User: The target is the virion structural protein of Shirahamavirus PTm1.

Target sequence: MATGNSTVARFDYPLIFNITQPAPIDSRFTISSVSNLATELPSGVRYKGLIVWVEDVKTFYYFKDGILDTNFIVFTLGSAGVTKFIYNAPDPITNGELFNHGLNTEEFTIGFILNNKPVIIDYELLPYDASNPTHHLNNIKLMPPIGYTIPMGLKIIMMY

Starting minibinder: SIKIRFQIMPKGEKIGIEVEVLEERKMPDGATLIRARNTFADGRVVIADVEIKDGWLHILEAVSDDPISEDDLYVIARAIGMRWTLKEAMQ

Co-folded model of the target and the binder:
């Protein structure tokens, strides 16, 4: 006869879990707001690294250094340095034409491809204009040879 | 292998250049030979013989009545290269 044993409740888990609705696989993956964190995600179901979609701000958060409410911070992925920008010119280009790239920088590497071949095209940076102080940061002057018309389809590649 | 070059240009320091191709020959090995008259905005004239082969432009000879600096050779090479690469891509 067994003596001194505690009663253990049996737990049965289904072997097949098939979600047929547009809902999170695990209820811990979504909460309505940070202010509802304590109610919607009790400390007993948290772990470090749990990533949660916060609906009211449309942003991911996670538990970085612990499982307290104060450990629940925005989850962001950093970028590793250089950004590539590609523009396919819809119109022909002639000497002196402005290219509005919108990158807010004068520091970049630029390259050109026409009909799947690399081509060399000169360009000029613009001077500062007090009446439009960001113009020089978002535009360059393209300088193909005078008398040349570069057909539509020029690919402009910038790394910044 | 081709190395990526940074093209950061000083503002307002570009010297204008006009290029006139005097002769152009395509060789059986795929090289293109070009003789060009290069006229700088200050009036200097440089006759350059170049070879374009395997993605490289080589200035074989440059002749002028005026001294020719390394910066002048770079400007000439780029001006001829720009015109040649555009012509090849537009064919």
């Amino acid at each position: 006869m067994a003596t001194g044993n505690s009663t253990v409740a049996r737990f049965d888990y289904p072997l097949i879990f098939n979600i047929t609705q547009p809902a999170p696989i695990d209820s811990r993956f979504t909460i309505s707001s940070v202010s509802n964190l304590a109610t919607e995600l009790p400390s007993g179901v948290r772990y470090k690294g749990l990533i949660v979609w916060v609906e009211d701000v449309k942003t991911f958060y996670y538990f970085k250094d612990g499982i307290l409410d104060t450990n629940f911070i925005v989850f962001t992925l950093g970028s590793a340095g250089v950004t590539k920008f590609i523009y396919n010119a819809p119109d022909p280009i002639t000497n002196g034409e402005l290219f509005n790239h919108g990158l807010n920088t004068e520091e970049f590497t630029i390259g050109f491809i026409l009909n799947n071949k690399p081509v060399i095209i000169d360009y000029e940076l613009l001077p500062y204009d007090a009446s439009n102080p960001t113009h020089h940061l978002n535009n360059i002057k393209l300088m193909p040879p005078i008398g040349y018309t570069i057909p539509m389809g020029l690919k402009i590649i910038m790394m910044y | 292998s081709i190395k990526i070059r940074f093209q950061i240009m000083p503002k307002g320091e570009k010297i204008g250049i006009e290029v006139e191709v005097l002769e152009e020959r395509k060789m059986p090995d795929g090289a293109t030979l070009i003789r060009a008259r290069n006229t700088f905005a200050d009036g200097r004239v440089v006759i350059a013989d170049v070879e374009i082969k395997d993605g490289w432009l080589h200035i074989l000879e440059a002749v002028s009545d005026d001294p020719i600096s390394e910066d002048d050779l770079y400007v000439i090479a780029r001006a001829i290269g720009m015109r040649w690469t555009l012509k090849e891509a537009m064919q």

None of these binders has been made or tested, so all structures and binding effects are predictions.

What happens on changing the binder's lysine 11 to arginine and leucine 86 to arginine?

Reply: This variant is predicted to destabilize the complex severely. Originally, Lys11 forms a salt bridge with target Glu106, and Leu86 of the binder's helix nestles among target Val119, Ile121, Pro145, Tyr148 and Ile150. The variant has no reliable placement, plausibly because a charge enters that hydrophobic patch, though neither change is isolated. The starting design remains the parent, the best so far.

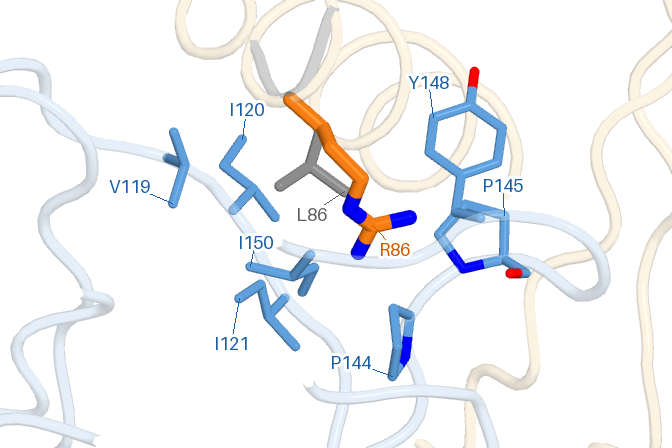
Leucine 86 to arginine, overlaid on the parent's pose near target Val119, Ile121 and Tyr148, with the old side chain gray, the new orange and target residues blue. Each close-up shows one of several predicted models, with close polar atoms joined by dashes; the discussion ignores those that don't recur across predictions.

User: What about phenylalanine 6 to tryptophan with threonine 85 to isoleucine?

Reply: The pair is expected to reduce affinity greatly. In the parent, Phe6 grazes target Thr109, while Thr85 lies against target Val119 and Ile120 and hydrogen-bonds to the latter's backbone. Isoleucine lacks a hydroxyl, which may be why no convincing pose emerges.

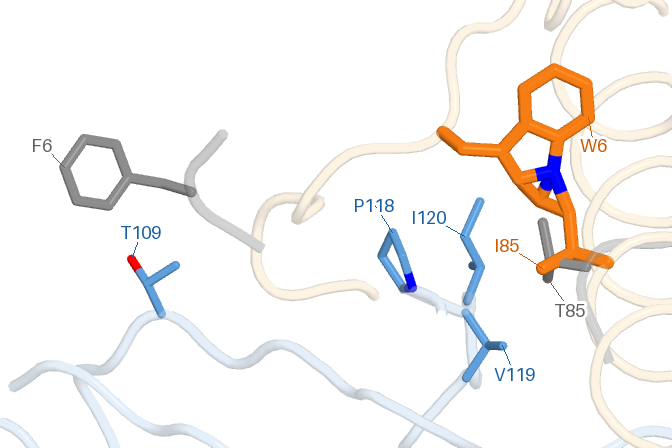
Threonine 85 to isoleucine and phenylalanine 6 to tryptophan, with target Thr109, Val119 and Ile120.

User: And arginine 83 to glutamate with alanine 89 to tyrosine?

Reply: These are predicted to be highly deleterious, leaving the binder's position uncertain. The parent's Arg83 leans on target Pro145 and Tyr148, and Ala89 fits against target Leu114 and Lys117. Either the charge reversal or crowding by tyrosine could be responsible.

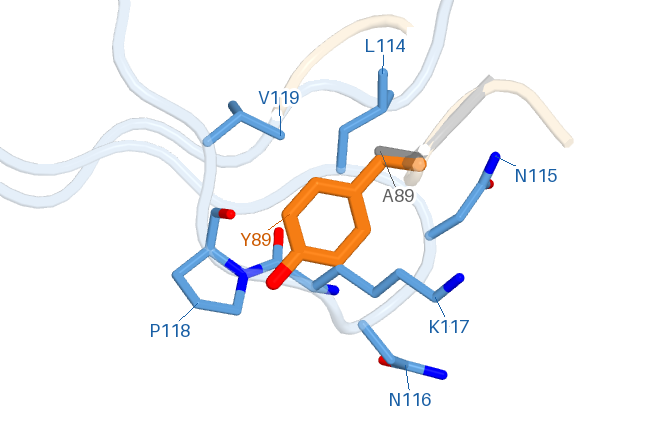
Alanine 89 to tyrosine, overlaid on the parent's pose beside target Leu114, Asn115 and Lys117.

User: How do arginine 5 to glutamine, arginine 78 to alanine and leucine 86 to tyrosine fare?

Reply: They are predicted to impair binding severely, with no dependable pose. Arg5 has no steady contact, but alanine cannot keep Arg78's salt bridge to target Asp122, and tyrosine may be too bulky for Leu86's site.

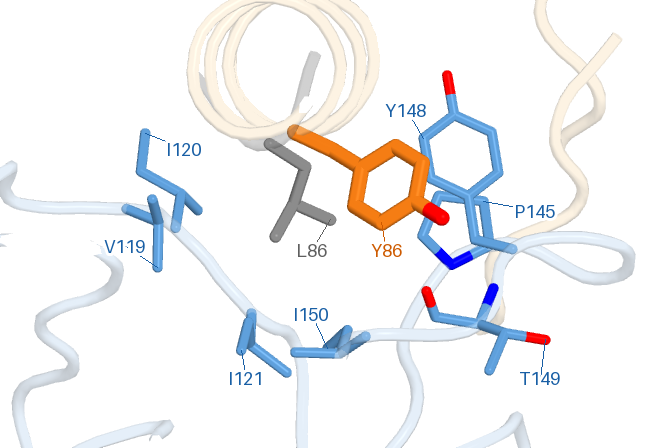
Leucine 86 to tyrosine, overlaid on the parent's pose among target Val119, Ile121 and Ile150.

User: What of lysine 11 to proline with leucine 86 to phenylalanine?

Reply: A large drop in affinity is expected, and the binder cannot be placed with confidence. Proline removes the loop's charge partner for target Glu106, while phenylalanine, although hydrophobic, may fit leucine's niche poorly.

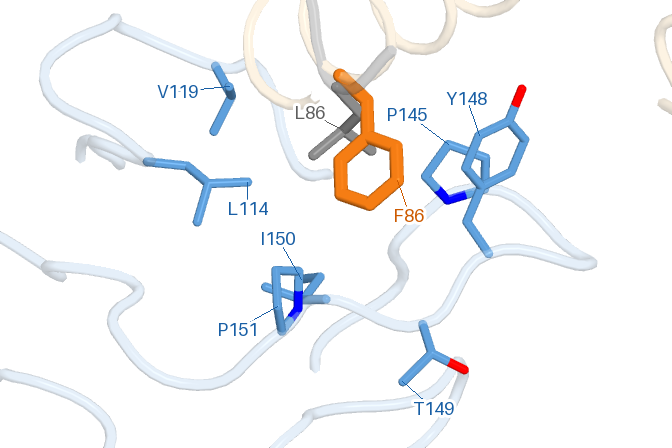
Leucine 86 to phenylalanine, with target Val119, Pro145, Tyr148 and Ile150.

User: Suppose the changes are isoleucine 4 to asparagine, phenylalanine 6 to alanine and methionine 9 to lysine?

Reply: That combination is predicted to be neutral, so the parent stays. The binder shifts, losing the faint contacts of Phe6 and Met9 with target Thr109 and Leu125, and Lys11's salt bridge. Neither this first strand nor that bridge seems to contribute much here.

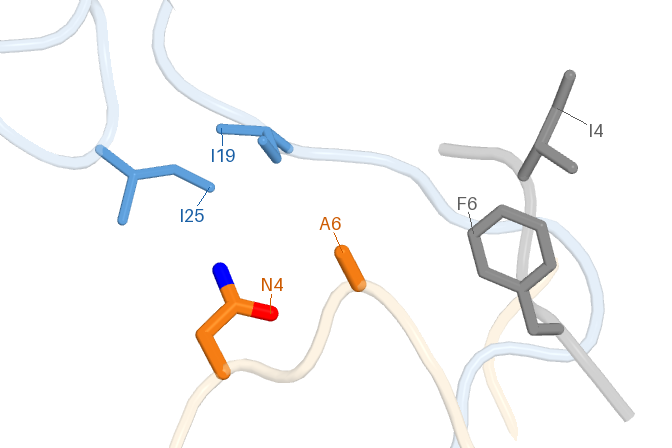
Phenylalanine 6 to alanine and isoleucine 4 to asparagine, with the parent overlaid on the new pose near target Ile19 and Ile25.

User: What about threonine 85 to tyrosine, leucine 86 to isoleucine and alanine 89 to tryptophan?

Reply: Together they are predicted to destabilize the complex greatly, and no clear pose remains. All three helix positions face the target loop spanning Leu114 to Ile121, where two added rings probably overcrowd a close fit.

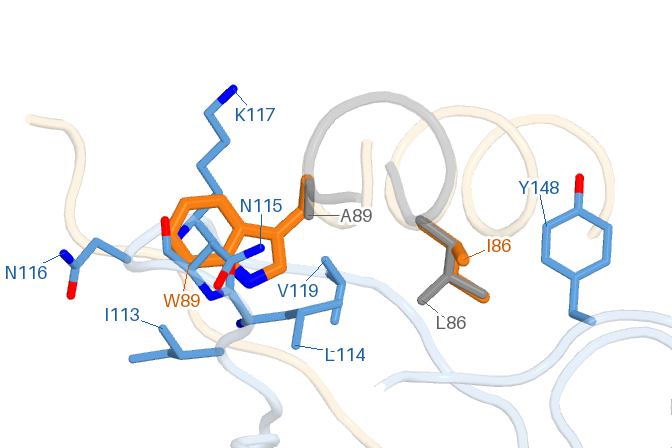
Alanine 89 to tryptophan and leucine 86 to isoleucine, overlaid on the parent's pose near target Leu114, Val119 and Tyr148.

User: And glutamine 7 to asparagine, asparagine 38 to leucine and arginine 83 to tyrosine?

Reply: This variant is predicted to improve binding and becomes the parent. In a shifted pose, Asn7 meets target Met143, whereas glutamine had no steady partner. Binder Ile4 reaches target Pro145 and Tyr148, and binder Arg5 forms a backbone-to-backbone hydrogen bond with target Ile146. Tyr83 only brushes target Tyr148, Leu38 makes no steady contact, and Lys11's bridge disappears. Engaging the first strand may explain the gain, but no single change can be credited.

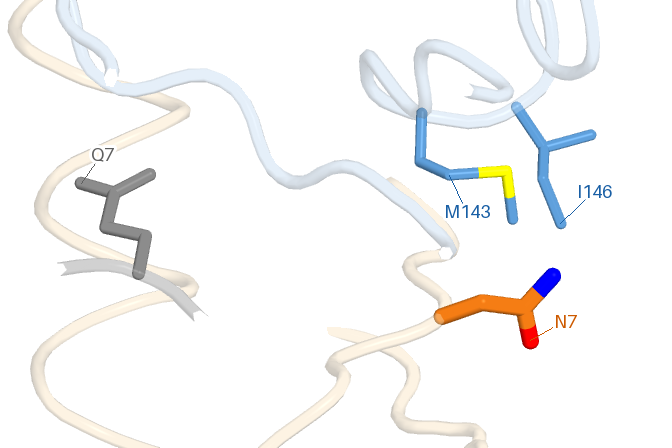
Glutamine 7 to asparagine, with the previous parent overlaid on the new pose beside target Met143 and Ile146.

User: What follows from leucine 57 to methionine with glycine 81 to tryptophan?

Reply: The pair is predicted to be deleterious. Trp81 rests on target Ile120, which glycine only grazed, but the binder moves. Its residues 55 to 57 lose their hold on target Asp12, Tyr13 and Leu15, including backbone hydrogen bonds, which may outweigh the added packing.

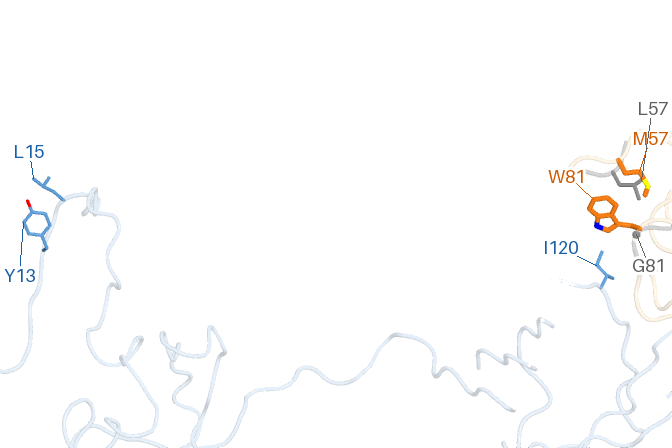
Leucine 57 to methionine and glycine 81 to tryptophan, with target Tyr13, Leu15 and Ile120.

User: How about tyrosine 83 to glycine with threonine 85 to tyrosine?

Reply: These are expected to reduce affinity sharply, with no trustworthy placement. Glycine may loosen the helix, and tyrosine is probably too long to reproduce Thr85's hydrogen bond to target Ile120.

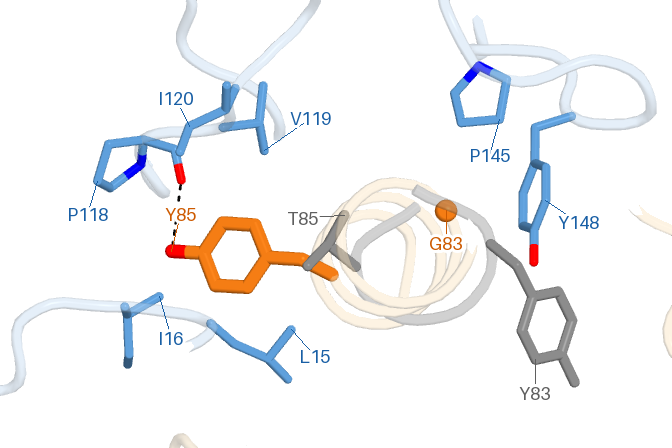
Threonine 85 to tyrosine and tyrosine 83 to glycine, with target Leu15, Val119, Ile120 and Tyr148.

User: And isoleucine 68 to glutamine with methionine 82 to tyrosine?

Reply: Severely impaired binding is predicted, and the pose is unresolved. In the parent, loop residue Ile68 touches target Ser6 and Val8, while Met82 spreads across target Ile120, Ile121, Asp122, Pro144 and Pro145. A rigid ring may not follow that surface as flexible methionine does, though glutamine could also contribute.

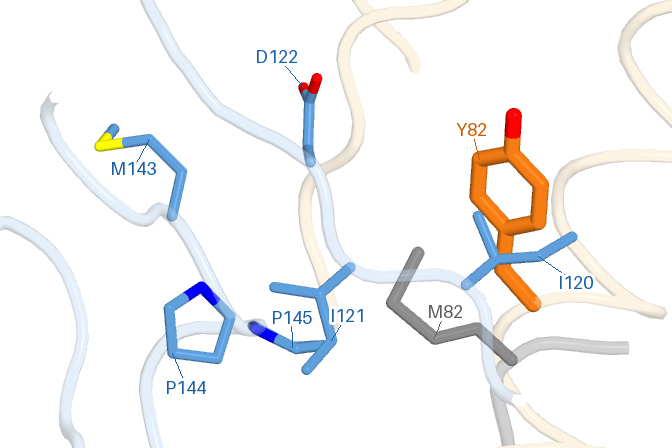
Methionine 82 to tyrosine, with target Ile120, Asp122 and Pro145.

User: What do isoleucine 17 to valine and alanine 48 to valine do?

Reply: They are predicted to stabilize the complex, and both carry forward. Neither strand position contacts the target steadily, before or after, and binder Glu61, Ala62 and Ser64 let go of target residues 6 to 8. The contacts do not explain the gain.

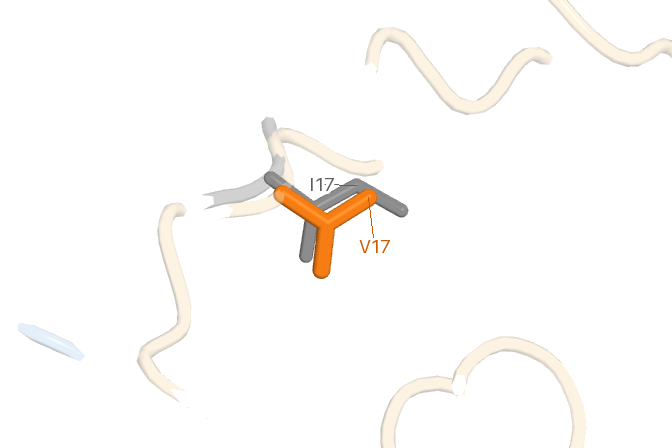
Isoleucine 17 to valine, with no target residue close enough to draw.

User: What about proline 10 to valine with aspartate 66 to glutamate?

Reply: This pair is expected to enhance affinity and joins the parent. Neither position engages the target in either form. Elsewhere, binder Met9 gains contact with target Met143, but binder Lys14 nears the like-charged target Lys141, and binder Arg78 loses packing against target Ile120 and Asp122. The benefit seems indirect, and its cause is unclear.

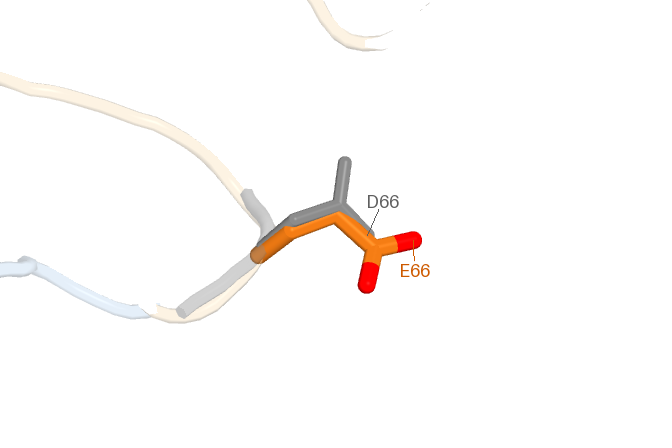
Aspartate 66 to glutamate, with the previous parent overlaid on the new pose and no target residue nearby.

User: And arginine 78 to lysine with leucine 86 to methionine?

Reply: They are predicted to impair binding. Lys78 keeps the salt bridge to target Asp122 and adds packing, while Met86 trades target Val119 and Pro145 for Tyr148. Binder Ile4, Met82 and Ala89 also lose contacts. Branched leucine may fill this site better.

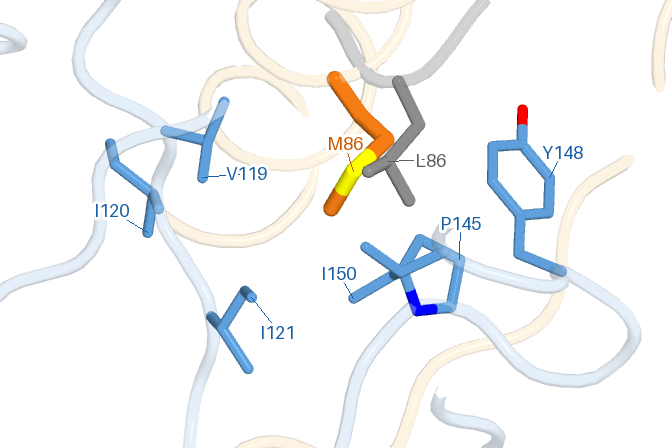
Leucine 86 to methionine, with target Val119, Ile121, Pro145 and Tyr148.

User: How does leucine 73 to phenylalanine with alanine 89 to histidine fare?

Reply: It is expected to reduce affinity. Position 73 has no steady contact either way. His89 keeps target Leu114 and reaches Pro151, but loses alanine's contact with Lys117 and backbone hydrogen bond to Asn115. Binder Glu88 swaps its backbone bond to target Lys117 for a salt bridge, and Leu86 leaves target Ile121, suggesting that the helix is seated less well.

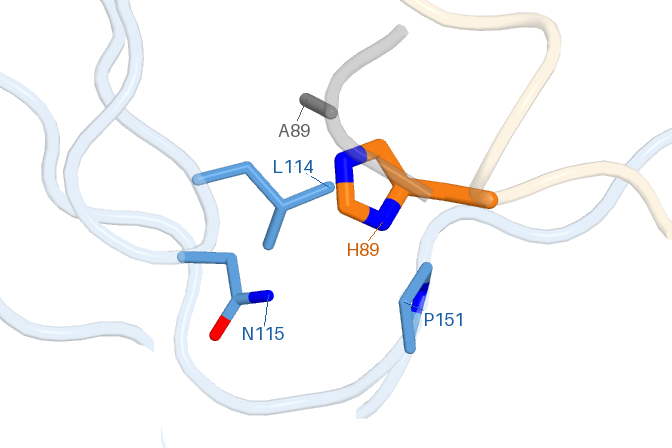
Alanine 89 to histidine, with the parent overlaid on the new pose near target Leu114, Asn115 and Pro151.

User: What of leucine 73 to glycine with alanine 89 to isoleucine?

Reply: This is predicted to be strongly deleterious, yielding no credible pose. Glycine may weaken the helix, and isoleucine may not fit where alanine meets target Leu114 and Lys117.

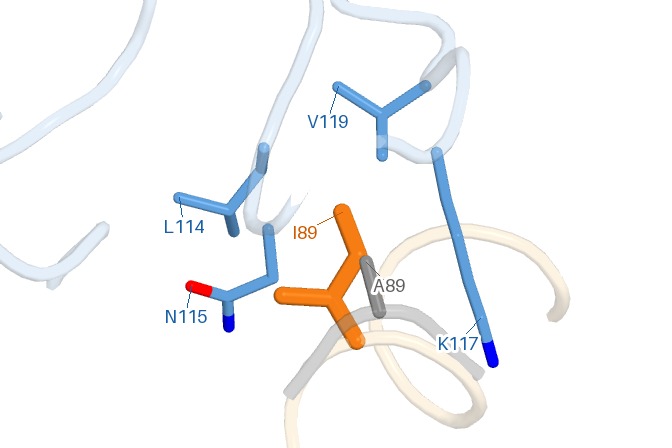
Alanine 89 to isoleucine, overlaid on the parent's pose beside target Leu114 and Lys117.

User: And glutamate 70 to arginine with methionine 90 to arginine?

Reply: The variant is predicted to destabilize the complex. Position 70 still lacks a steady partner. Arg90 lies against target Tyr148 and hydrogen-bonds to it, but gives up methionine's contacts with target Leu114 and Pro151, while Leu86 loses target Ile150. The new bond apparently fails to repay the lost hydrophobic packing.

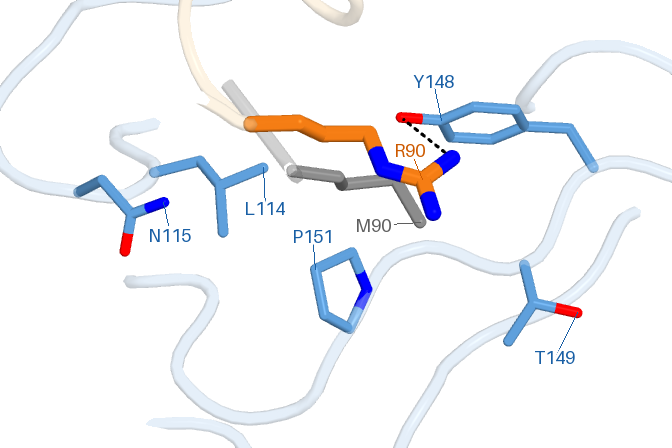
Methionine 90 to arginine, with target Leu114, Tyr148 and Pro151.

User: What about isoleucine 68 to asparagine with glycine 81 to tryptophan?

Reply: These are predicted to be neutral and are not kept. Position 68 has no steady contact in this parent or the variant. Trp81 settles on target Ile120 as the pose shifts, but Thr85 loses its packing there and Met90 leaves target Leu114, perhaps an even trade.

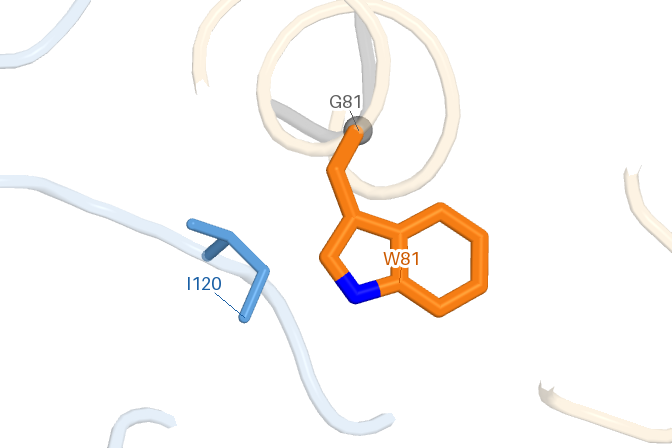
Glycine 81 to tryptophan, beside target Ile120.

User: Which design is best overall?

Reply: The current parent, which is predicted to bind far better than the start. It carries glutamine 7 to asparagine, proline 10 to valine, isoleucine 17 to valine, asparagine 38 to leucine, alanine 48 to valine, aspartate 66 to glutamate and arginine 83 to tyrosine.

Final sequence: SIKIRFNIMVKGEKIGVEVEVLEERKMPDGATLIRARLTFADGRVVIVDVEIKDGWLHILEAVSDEPISEDDLYVIARAIGMYWTLKEAMQ

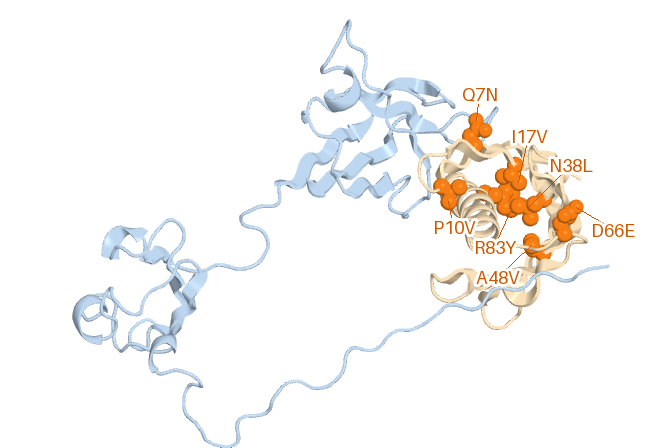
The final complex, with the target pale blue, the binder pale orange and side chains that differ from the start as orange spheres.

User: What does this target want from a binder?

Reply: The predictions favor a helix fitted against the largely hydrophobic target loops at residues 114 to 121 and 144 to 151. On the binder, that means flexible Met82, hydrogen-bonding Thr85, branched Leu86, small Ala89 and nonpolar Met90, with Arg78 pairing with target Asp122.

They also favor an engaged first strand, with binder Ile4 and Phe6 on target Pro145, Arg5 bonded through its backbone to target Ile146, and Asn7 and Met9 on target Met143. Nearby, binder Lys14 pairs with target Glu124.

They disfavor aromatic rings at binder positions 82, 85 and 86, extra bulk at 89 and arginine at 86 or 90, although each of these lessons is inferred from variants with several changes.